Designing a Minibinder for a DUF2808 Domain-Containing Protein

The target is a DUF2808 domain-containing protein from Nostocaceae, or possibly one domain of it.

Target sequence: MEVRVFDYLFLIASITLTSLPKTESPIQTTIMVQNTQQPALSLNVNLLEVYETLIPPPGAVENYPVGHAVVRLRLENSTLNHLNINAQKVELKQADNNKILISQVVQPFNLAGLQIFEQGFYLTNAQGFSGAKKVKAVFTYEFHGKSYSVESPILDVVPTL

Starting binder sequence: MKKKLKTKSPIKKAKSFTLTARLAFVEGQYAIGVNALLQGKDDPNSFDSVNFVYEADDPDNFEEEAKEAAKEVEKIIREEQ

Modelled complex:
């Protein structure tokens, strides 16, 4: 009989640690030790910036986009196995009615064992957000034959000059 | 501590490293996985990661072994920059 007890028992421990720099370095380093149990796949979406450009910057091309959003996706594989995530899209949505303001296709991810992966998305549109004040980012993916949707916290749209 | 595998060449001009050490238990053995997440200097939305796996000698001393593993990985990654 094959002994595969460990295939379903993963203990992930984490602690957040800060490395003290010994000398000046142009590259900043953060060391984290995780000693808490984690799910096999952890996925988080953050909406970092969302603004409308009311006045194009100097030298901007004609039809410079009005709506801008910066989205950050973070995936953590807490298993020793490769994970395939069939990413589908990232969207900027109006928070109160889920109207899609921007949609972008996302390519699939393959995560190696214990890999932590981040990807940024710069979403733009020509027309802006039609007066929407509050928005959220939504990432859609398929994993093990099931569809999932993960949302960022809601963020206020900033009008810029 | 036995280093198992270095997977890929990192970003050549990184702005920052985030190193995460995690305890894993597989086939009766504890292991320490260290992920180095590199953020690109010229494109802050550009990320790459390198994974290392070490044997854990003493799970009751995991925090200290994980710190040592992470510091070793930091040295390796810095030498490649």
């Amino acid at each position: 009989m094959e002994v595969r007890v460990f295939d379903y028992l993963f203990l992930i421990a984490s602690i957040t640690l800060t490395s003290l720099p010994k000398t000046e370095s142009p590259i900043q380093t953060t060391i984290m030790v995780q000693n808490t149990q984690q799910p096999a796949l952890s996925l988080n979406v953050n909406l970092l910036e969302v603004y409308e450009t009311l006045i194009p910057p100097p030298g901007a091309v004609e039809n410079y986009p009005v709506g801008h959003a910066v989205v950050r996706l973070r995936l953590e594989n807490s298993t020793l196995n490769h994970l395939n995530i069939n990413a589908q899209k990232v969207e900027l949505k109006q928070a109160d009615n889920n109207k899609i303001l921007i949609s972008q296709v996302v390519q699939p991810f393959n995560l190696a064992g214990l890999q932590i992966f981040e990807q940024g998305f710069y979403l733009t549109n020509a027309q802006g957000f039609s007066g929407a004040k509050k928005v959220k980012a939504v990432f859609t993916y398929e994993f093990h034959g099931k569809s999932y949707s993960v949302e960022s916290p809601i963020l206020d749209v900033v009008p810029t000059l | 501590m036995k280093k198992k595998l270095k997977t890929k060449s990192p970003i050549k001009k990184a702005k920052s490293f985030t190193l995460t050490a995690r305890l894993a238990f597989v086939e009766g053995q504890y292991a320490i996985g260290v992920n180095a997440l590199l953020q690109g200097k010229d494109d802050p939305n550009s990320f790459d990661s390198v994974n290392f796996v070490y044997e854990a000698d003493d799970p009751d001393n995991f925090e200290e072994e994980a710190k040592e593993a992470a510091k070793e990985v930091e040295k390796i990654i810095r030498e490649e920059q």

All structures and binding outcomes here come from computation, and none has been measured.

The first mutant is Ala14Leu + Arg22Gln + Leu37Val, changing the binder in a loop, the first strand and the second strand, respectively. The starting design has no reliable pose, so the old residues have no assignable contacts. The combination is predicted to diminish binding. Its placement is also uncertain, leaving no structural explanation, and the starting design remains the running best.

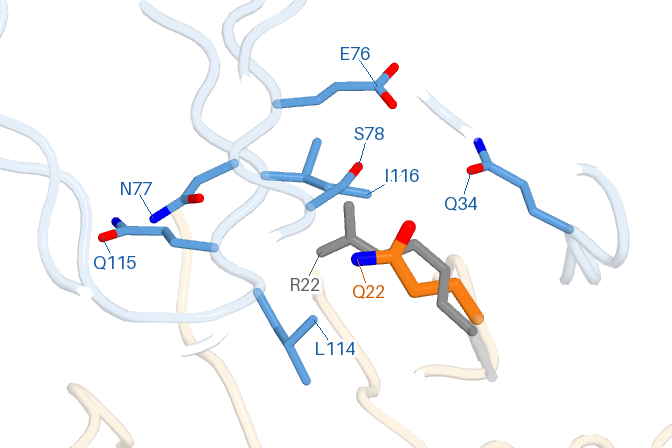
Arg22Gln is shown near target Glu76, Asn77 and Ile116, with the old side chain in gray, the new one in orange and target residues in blue. Dashes in these pictures mark polar contacts in a single prediction; the text goes by what most predictions agree on, which may be fewer bonds.

Phe25Gln replaces an aromatic residue in the binder's first strand, again with no dependable contacts to start from. Predicted affinity increases, and this mutant becomes the running best. The binder now adopts a defined pose, although Gln25 makes no consistent contact with the target. The benefit of the polar side chain may therefore be indirect.

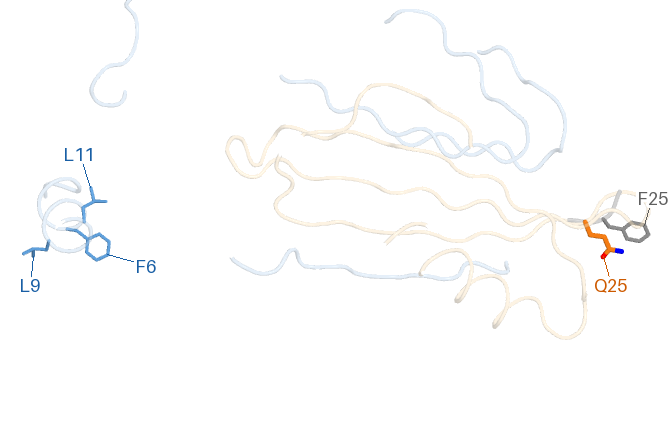
Phe25Gln is shown with target Phe6, Leu9 and Leu11.

Arg22Thr + Gly33Gln + Asn51Ser alters the binder's first, second and third strands. Arg22 forms a salt bridge with target Glu76, hydrogen-bonds to the backbone of Asn77 and rests against Ile116. Gly33 grazes target Leu114, and Asn51 lies against Gln115. The mutant comes out far behind in the prediction and has no reliable pose. Threonine lacks the charge and reach of arginine, which is a plausible cause, but the three mutations cannot be separated.

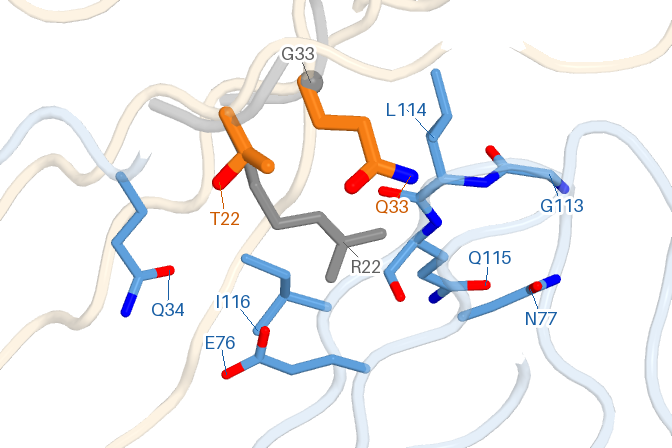
Arg22Thr + Gly33Gln is overlaid on the earlier design's pose, near target Glu76, Leu114 and Ile116.

Asn51Val changes only the third-strand residue that lies against target Gln115. It is predicted to boost binding greatly and is carried forward. The binder shifts so that Val51 packs against target Leu114, while binder Asn35 takes up contact with Gln115. Valine is nonpolar and favors strand conformations, so it probably suits both its own strand and the neighboring leucine better than asparagine does.

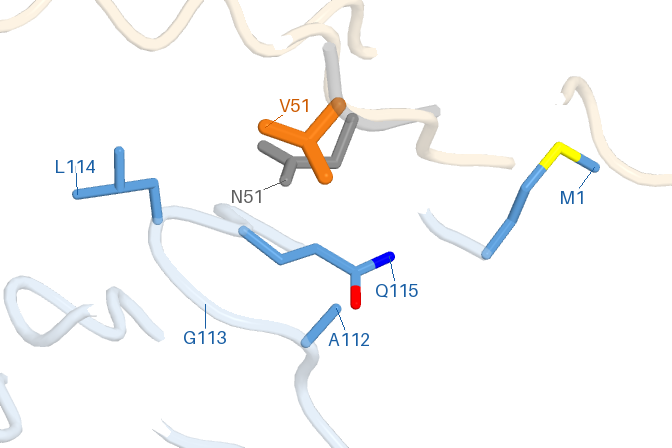
Asn51Val is shown beside target Leu114 and Gln115, with the old binder overlaid on the new pose.

Phe47Asn removes a third-strand ring that sits against target Arg72 and Glu118. By the model, this mutant is less likely to bind, and it is set aside. Asn47 only brushes those residues, the pose moves, and binder Asn45 loses its backbone hydrogen bond with target Gly120. Long charged side chains have nonpolar stems, which a broad ring can probably cover better than a small amide can.

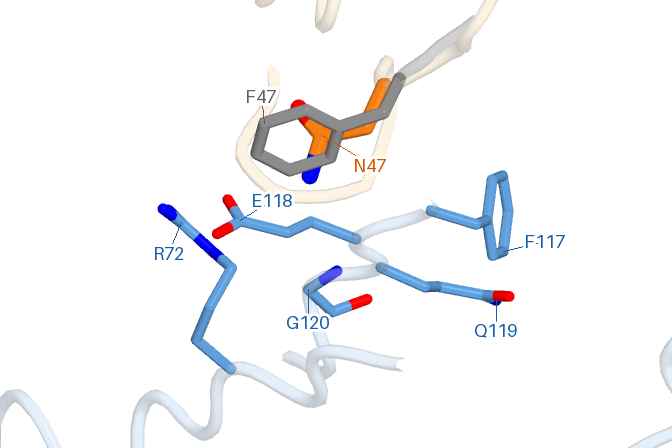
Phe47Asn is shown with target Arg72, Glu118 and their neighbors.

Tyr30Lys puts a positive charge at a second-strand position that has no regular contact with the target. Predicted affinity is essentially unchanged, and the running best stays. Lys30 also makes no lasting contact, and binder Ser49 loses its packing against target Phe117 at no evident cost. Position 30 appears to lie outside the interface.

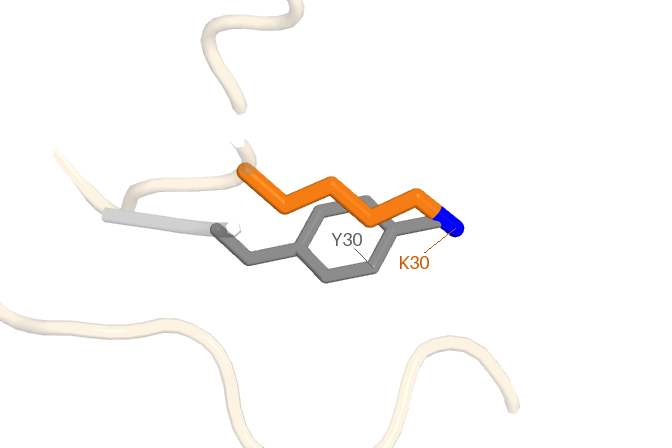
Tyr30Lys is shown with no target residue near enough to draw.

Asn45Phe + Phe47Asn + Val51Gly changes a binder loop and the adjoining third strand. Asn45 touches target Gly120 and shares a backbone hydrogen bond with it, Phe47 covers target Arg72 and Glu118, and Val51 meets Leu114. The combination is predicted to be very harmful. No dependable pose remains, perhaps because several neighboring supports are disturbed at once, though the share of each is unknown.

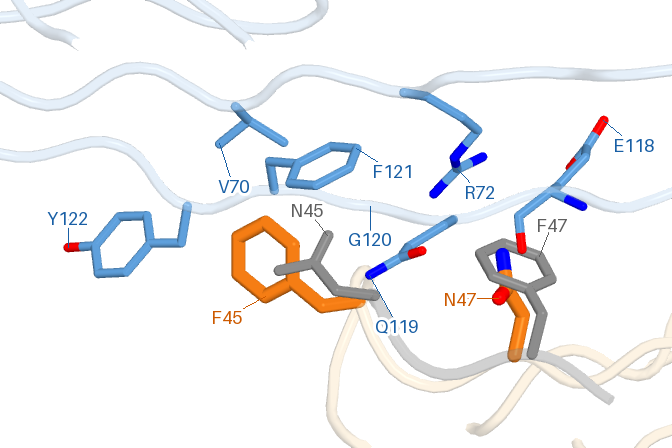
Asn45Phe + Phe47Asn is shown near target Arg72, Glu118 and Gly120.

Asn45Phe alone replaces the loop residue that pairs with the backbone of target Gly120. It comes out behind the running best in the prediction. The new ring reaches target Val70, Gly120, Phe121 and Tyr122, but the binder moves and the backbone hydrogen bond disappears. Asparagine readily adopts turn geometries, and the extra packing apparently fails to make up for a changed fit of the loop.

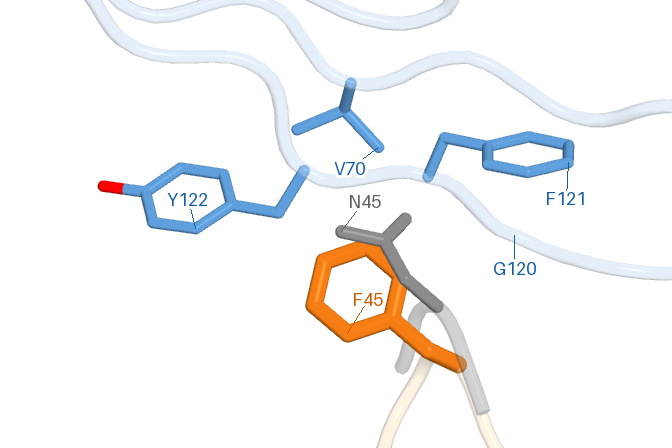
Asn45Phe is shown among target Val70, Gly120, Phe121 and Tyr122.

Ala24Asp introduces a negative charge in the first strand, where the alanine nestles against target Leu80 and Leu114. Predicted affinity decreases sharply. The model can no longer place the binder with confidence. A likely reason is that the two leucines would shield the carboxylate from water while offering it no polar partner.

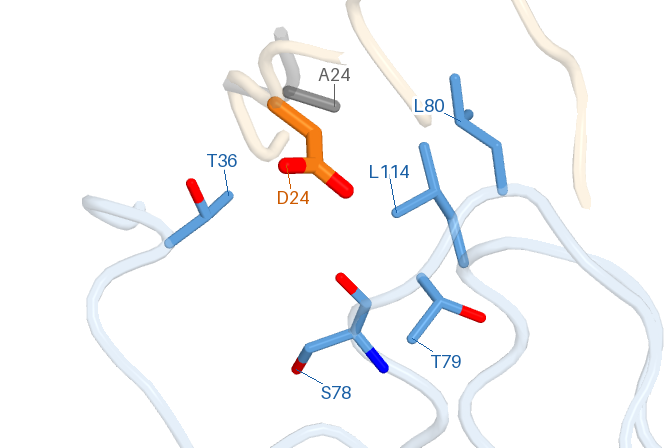
Ala24Asp is shown near target Leu80 and Leu114.

Leu19Val + Glu72Arg + Glu74Asp combines one mutation in the first strand with two in the helix. Leu19 lies against target Thr29 and Ile31 and makes backbone hydrogen bonds with Thr30 and Met32. Glu72 has no persistent partner, while Glu74 touches and hydrogen-bonds to target Thr29. The mutant is more likely to bind, by the model, and becomes the running best with all three mutations.

In the shifted pose, Val19 keeps the backbone bonds but gives up the packing, and binder Arg72 makes no steady contact. Asp74 forms a salt bridge with target Lys22 and touches Ile31. Binder Val26 moves from target Leu80 to Tyr8, and the backbone of Asn45 gains a hydrogen bond to target Gln119. Binder Lys15 loses its backbone bond with target Gln28, and Ser49 leaves target Phe117. The new charge pair may help, but no single mutation can be credited.

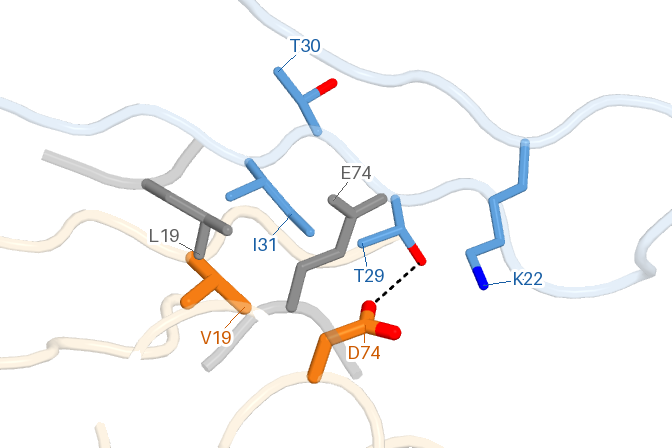
Leu19Val + Glu74Asp is shown with target Lys22, Thr29, Thr30 and Ile31.

Phe47Asn is now tested in this new background, where the ring still covers target Arg72 and Glu118. It is predicted to diminish binding severely. Asn47 makes only glancing contact with target Phe117 and Glu118. As the pose shifts, binder Val26 returns from target Tyr8 to Leu80, Asn35 bonds to the backbone of target Leu114, and Leu37 meets target Ile116. Binder Val19 and Ala21, however, lose backbone bonds with target Thr30 and Met32. The ring seems to help position the whole sheet.

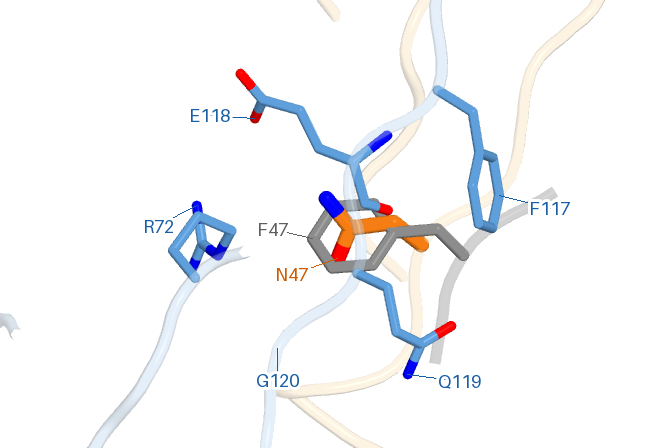
Phe47Asn is shown with target Arg72, Phe117 and Glu118.

Asn35Ser shortens a second-strand residue that rests on target Ile116 and hydrogen-bonds to its backbone. The prediction puts this mutant well behind the running best. Ser35 retains both interactions, although the binder moves and its Val26 trades target Tyr8 for Leu80. The local contacts do not explain so large a loss.

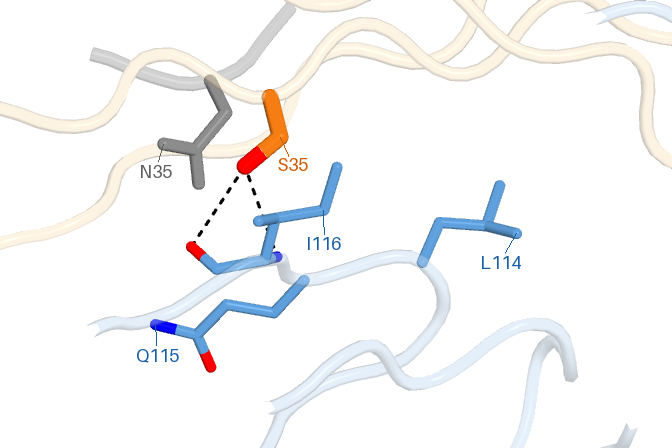
Asn35Ser is shown beside target Leu114, Gln115 and Ile116.

Asn45Phe is also tried again, now that the asparagine touches target Gly120 and Phe121 and uses its backbone to bond with Gln119 and Gly120. There is a large decrease in predicted affinity. Phe45 keeps the Gly120 bond and extends its packing to target Tyr122, but the Gln119 bond is lost, the pose changes and binder Val26 picks up target Leu80. In both backgrounds the ring adds contact while costing a hydrogen bond, suggesting that loop geometry matters more here than bulk.

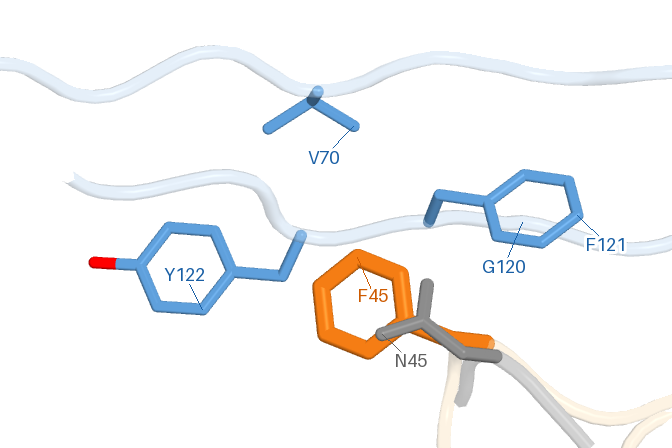
Asn45Phe is shown with target Gly120, Phe121 and Tyr122.

Ala70Ile enlarges a helix residue that only just reaches target Ile31. The mutation is predicted to be harmless but no help, so the running best is retained. Ile70 packs against target Ile15 and Leu17 in an altered pose. Binder Thr18, Val19 and Thr20 gain hydrogen bonds with target Thr18, Leu17 and Thr16, respectively. Meanwhile, the backbone bonds of binder Val19 and Ala21 to target Thr30 and Met32 are lost, as is the contact of Val26 with target Tyr8. The gains and losses appear to cancel.

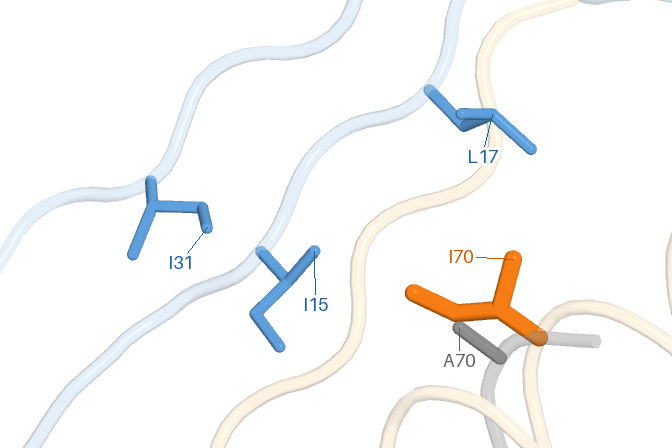
Ala70Ile is shown with target Ile15, Leu17 and Ile31.

Val51Gly removes the third-strand side chain that now touches both target Leu114 and Gln115. By the model, the mutant is far less likely to bind. It has no reliable pose. Glycine offers no side chain for packing and makes a strand more flexible, and either effect could account for the loss.

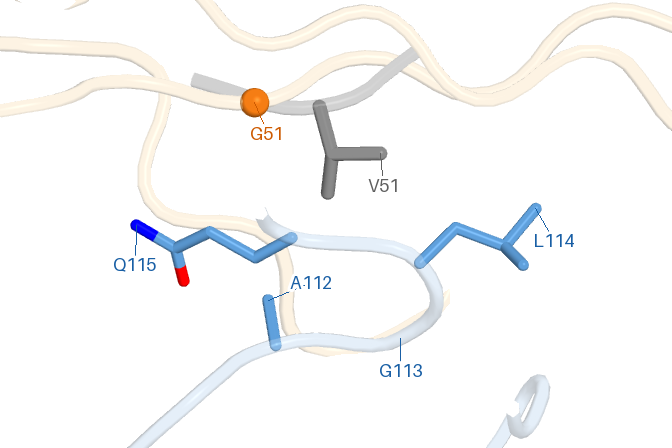
Val51Gly is shown near target Leu114 and Gln115.

Leu37Ser places a small polar residue in the second strand, where leucine packs against target Phe117 and Glu118. It is predicted to be strongly harmful. Ser37 scarcely reaches target Ile116 and Glu118, and in the shifted pose binder Phe47 gains target Gln119 while Val26 loses target Tyr8. Serine is probably too small and polar to replace the leucine's hydrophobic contact.

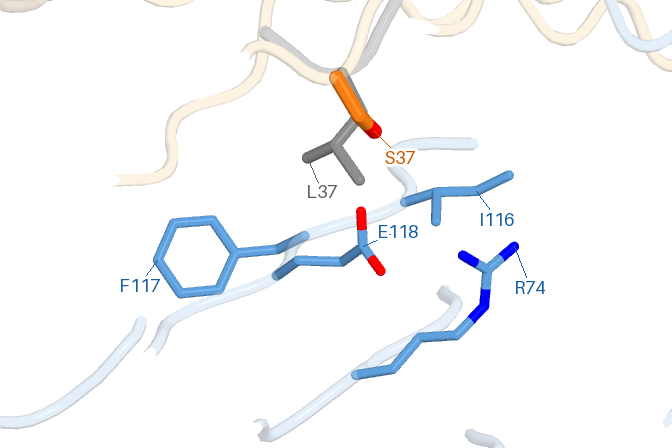
Leu37Ser is shown with target Ile116, Phe117 and Glu118.

Asn35Leu + Ala66Phe + Asp74Gln changes the second strand and two helix positions. Asn35 contacts target Ile116 and bonds to its backbone, Ala66 lightly touches target Val33, and Asp74 pairs with target Lys22 while resting on Ile31. Predicted affinity decreases steeply, and no dependable pose is found. Leucine cannot make the side-chain hydrogen bond, glutamine cannot make the salt bridge, and phenylalanine may crowd its site. Any of these could be responsible.

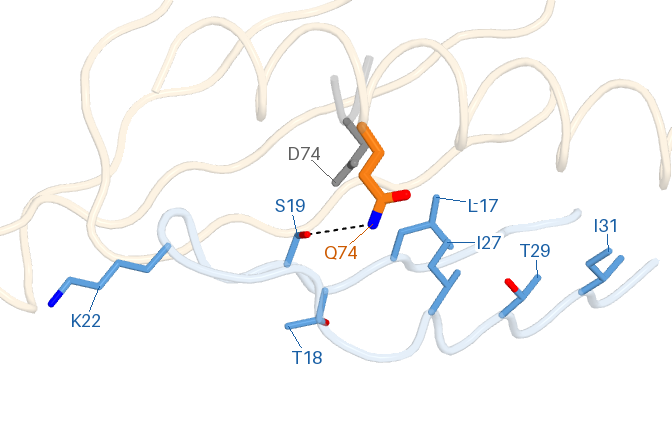
Asp74Gln is shown near target Lys22, Thr29 and Ile31.

The best design overall carries Leu19Val + Phe25Gln + Asn51Val + Glu72Arg + Glu74Asp. It comes out far ahead of the starting design in the prediction, and its interface is modelled with confidence.

Final binder sequence: MKKKLKTKSPIKKAKSFTVTARLAQVEGQYAIGVNALLQGKDDPNSFDSVVFVYEADDPDNFEEEAKEAAKRVDKIIREEQ

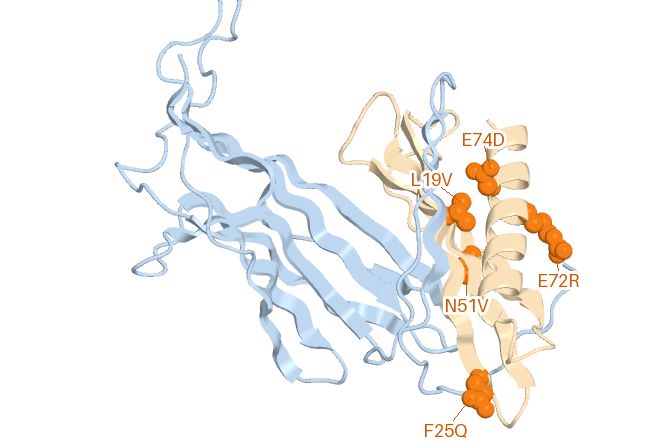
The whole final complex is shown with the target in pale blue, the binder in pale orange and side chains that differ from the start as orange spheres.

For this target, the predictions favor a binder whose first strand pairs with the target strand from Gln28 to Gln34, through the backbones of binder Phe17, Val19 and Ala21. Across the binder's sheet they favor hydrophobic side chains: valine at 51 against target Leu114 and Gln115, leucine at 37 against Phe117 and Glu118, and an aromatic ring at 47 over Arg72 and Glu118. Asparagine is preferred at 35, bonding to the backbone of target Ile116, and at 45, where the loop meets target Gln119 and Gly120. Glutamine is preferred to phenylalanine at 25 and touches target Phe10 in the final model. Binder Arg22 and Asp74 supply complementary charges for target Glu76 and Lys22, although neither is tested alone.

The predictions argue against an acidic residue at binder position 24, small polar residues at 37 or 47, glycine at 51, serine at 35 and a bulky ring at 45. Positions 30 and 70 tolerate the substitutions tried. Added hydrophobic contact brings no predicted gain in the mutants where it displaces existing hydrogen bonds.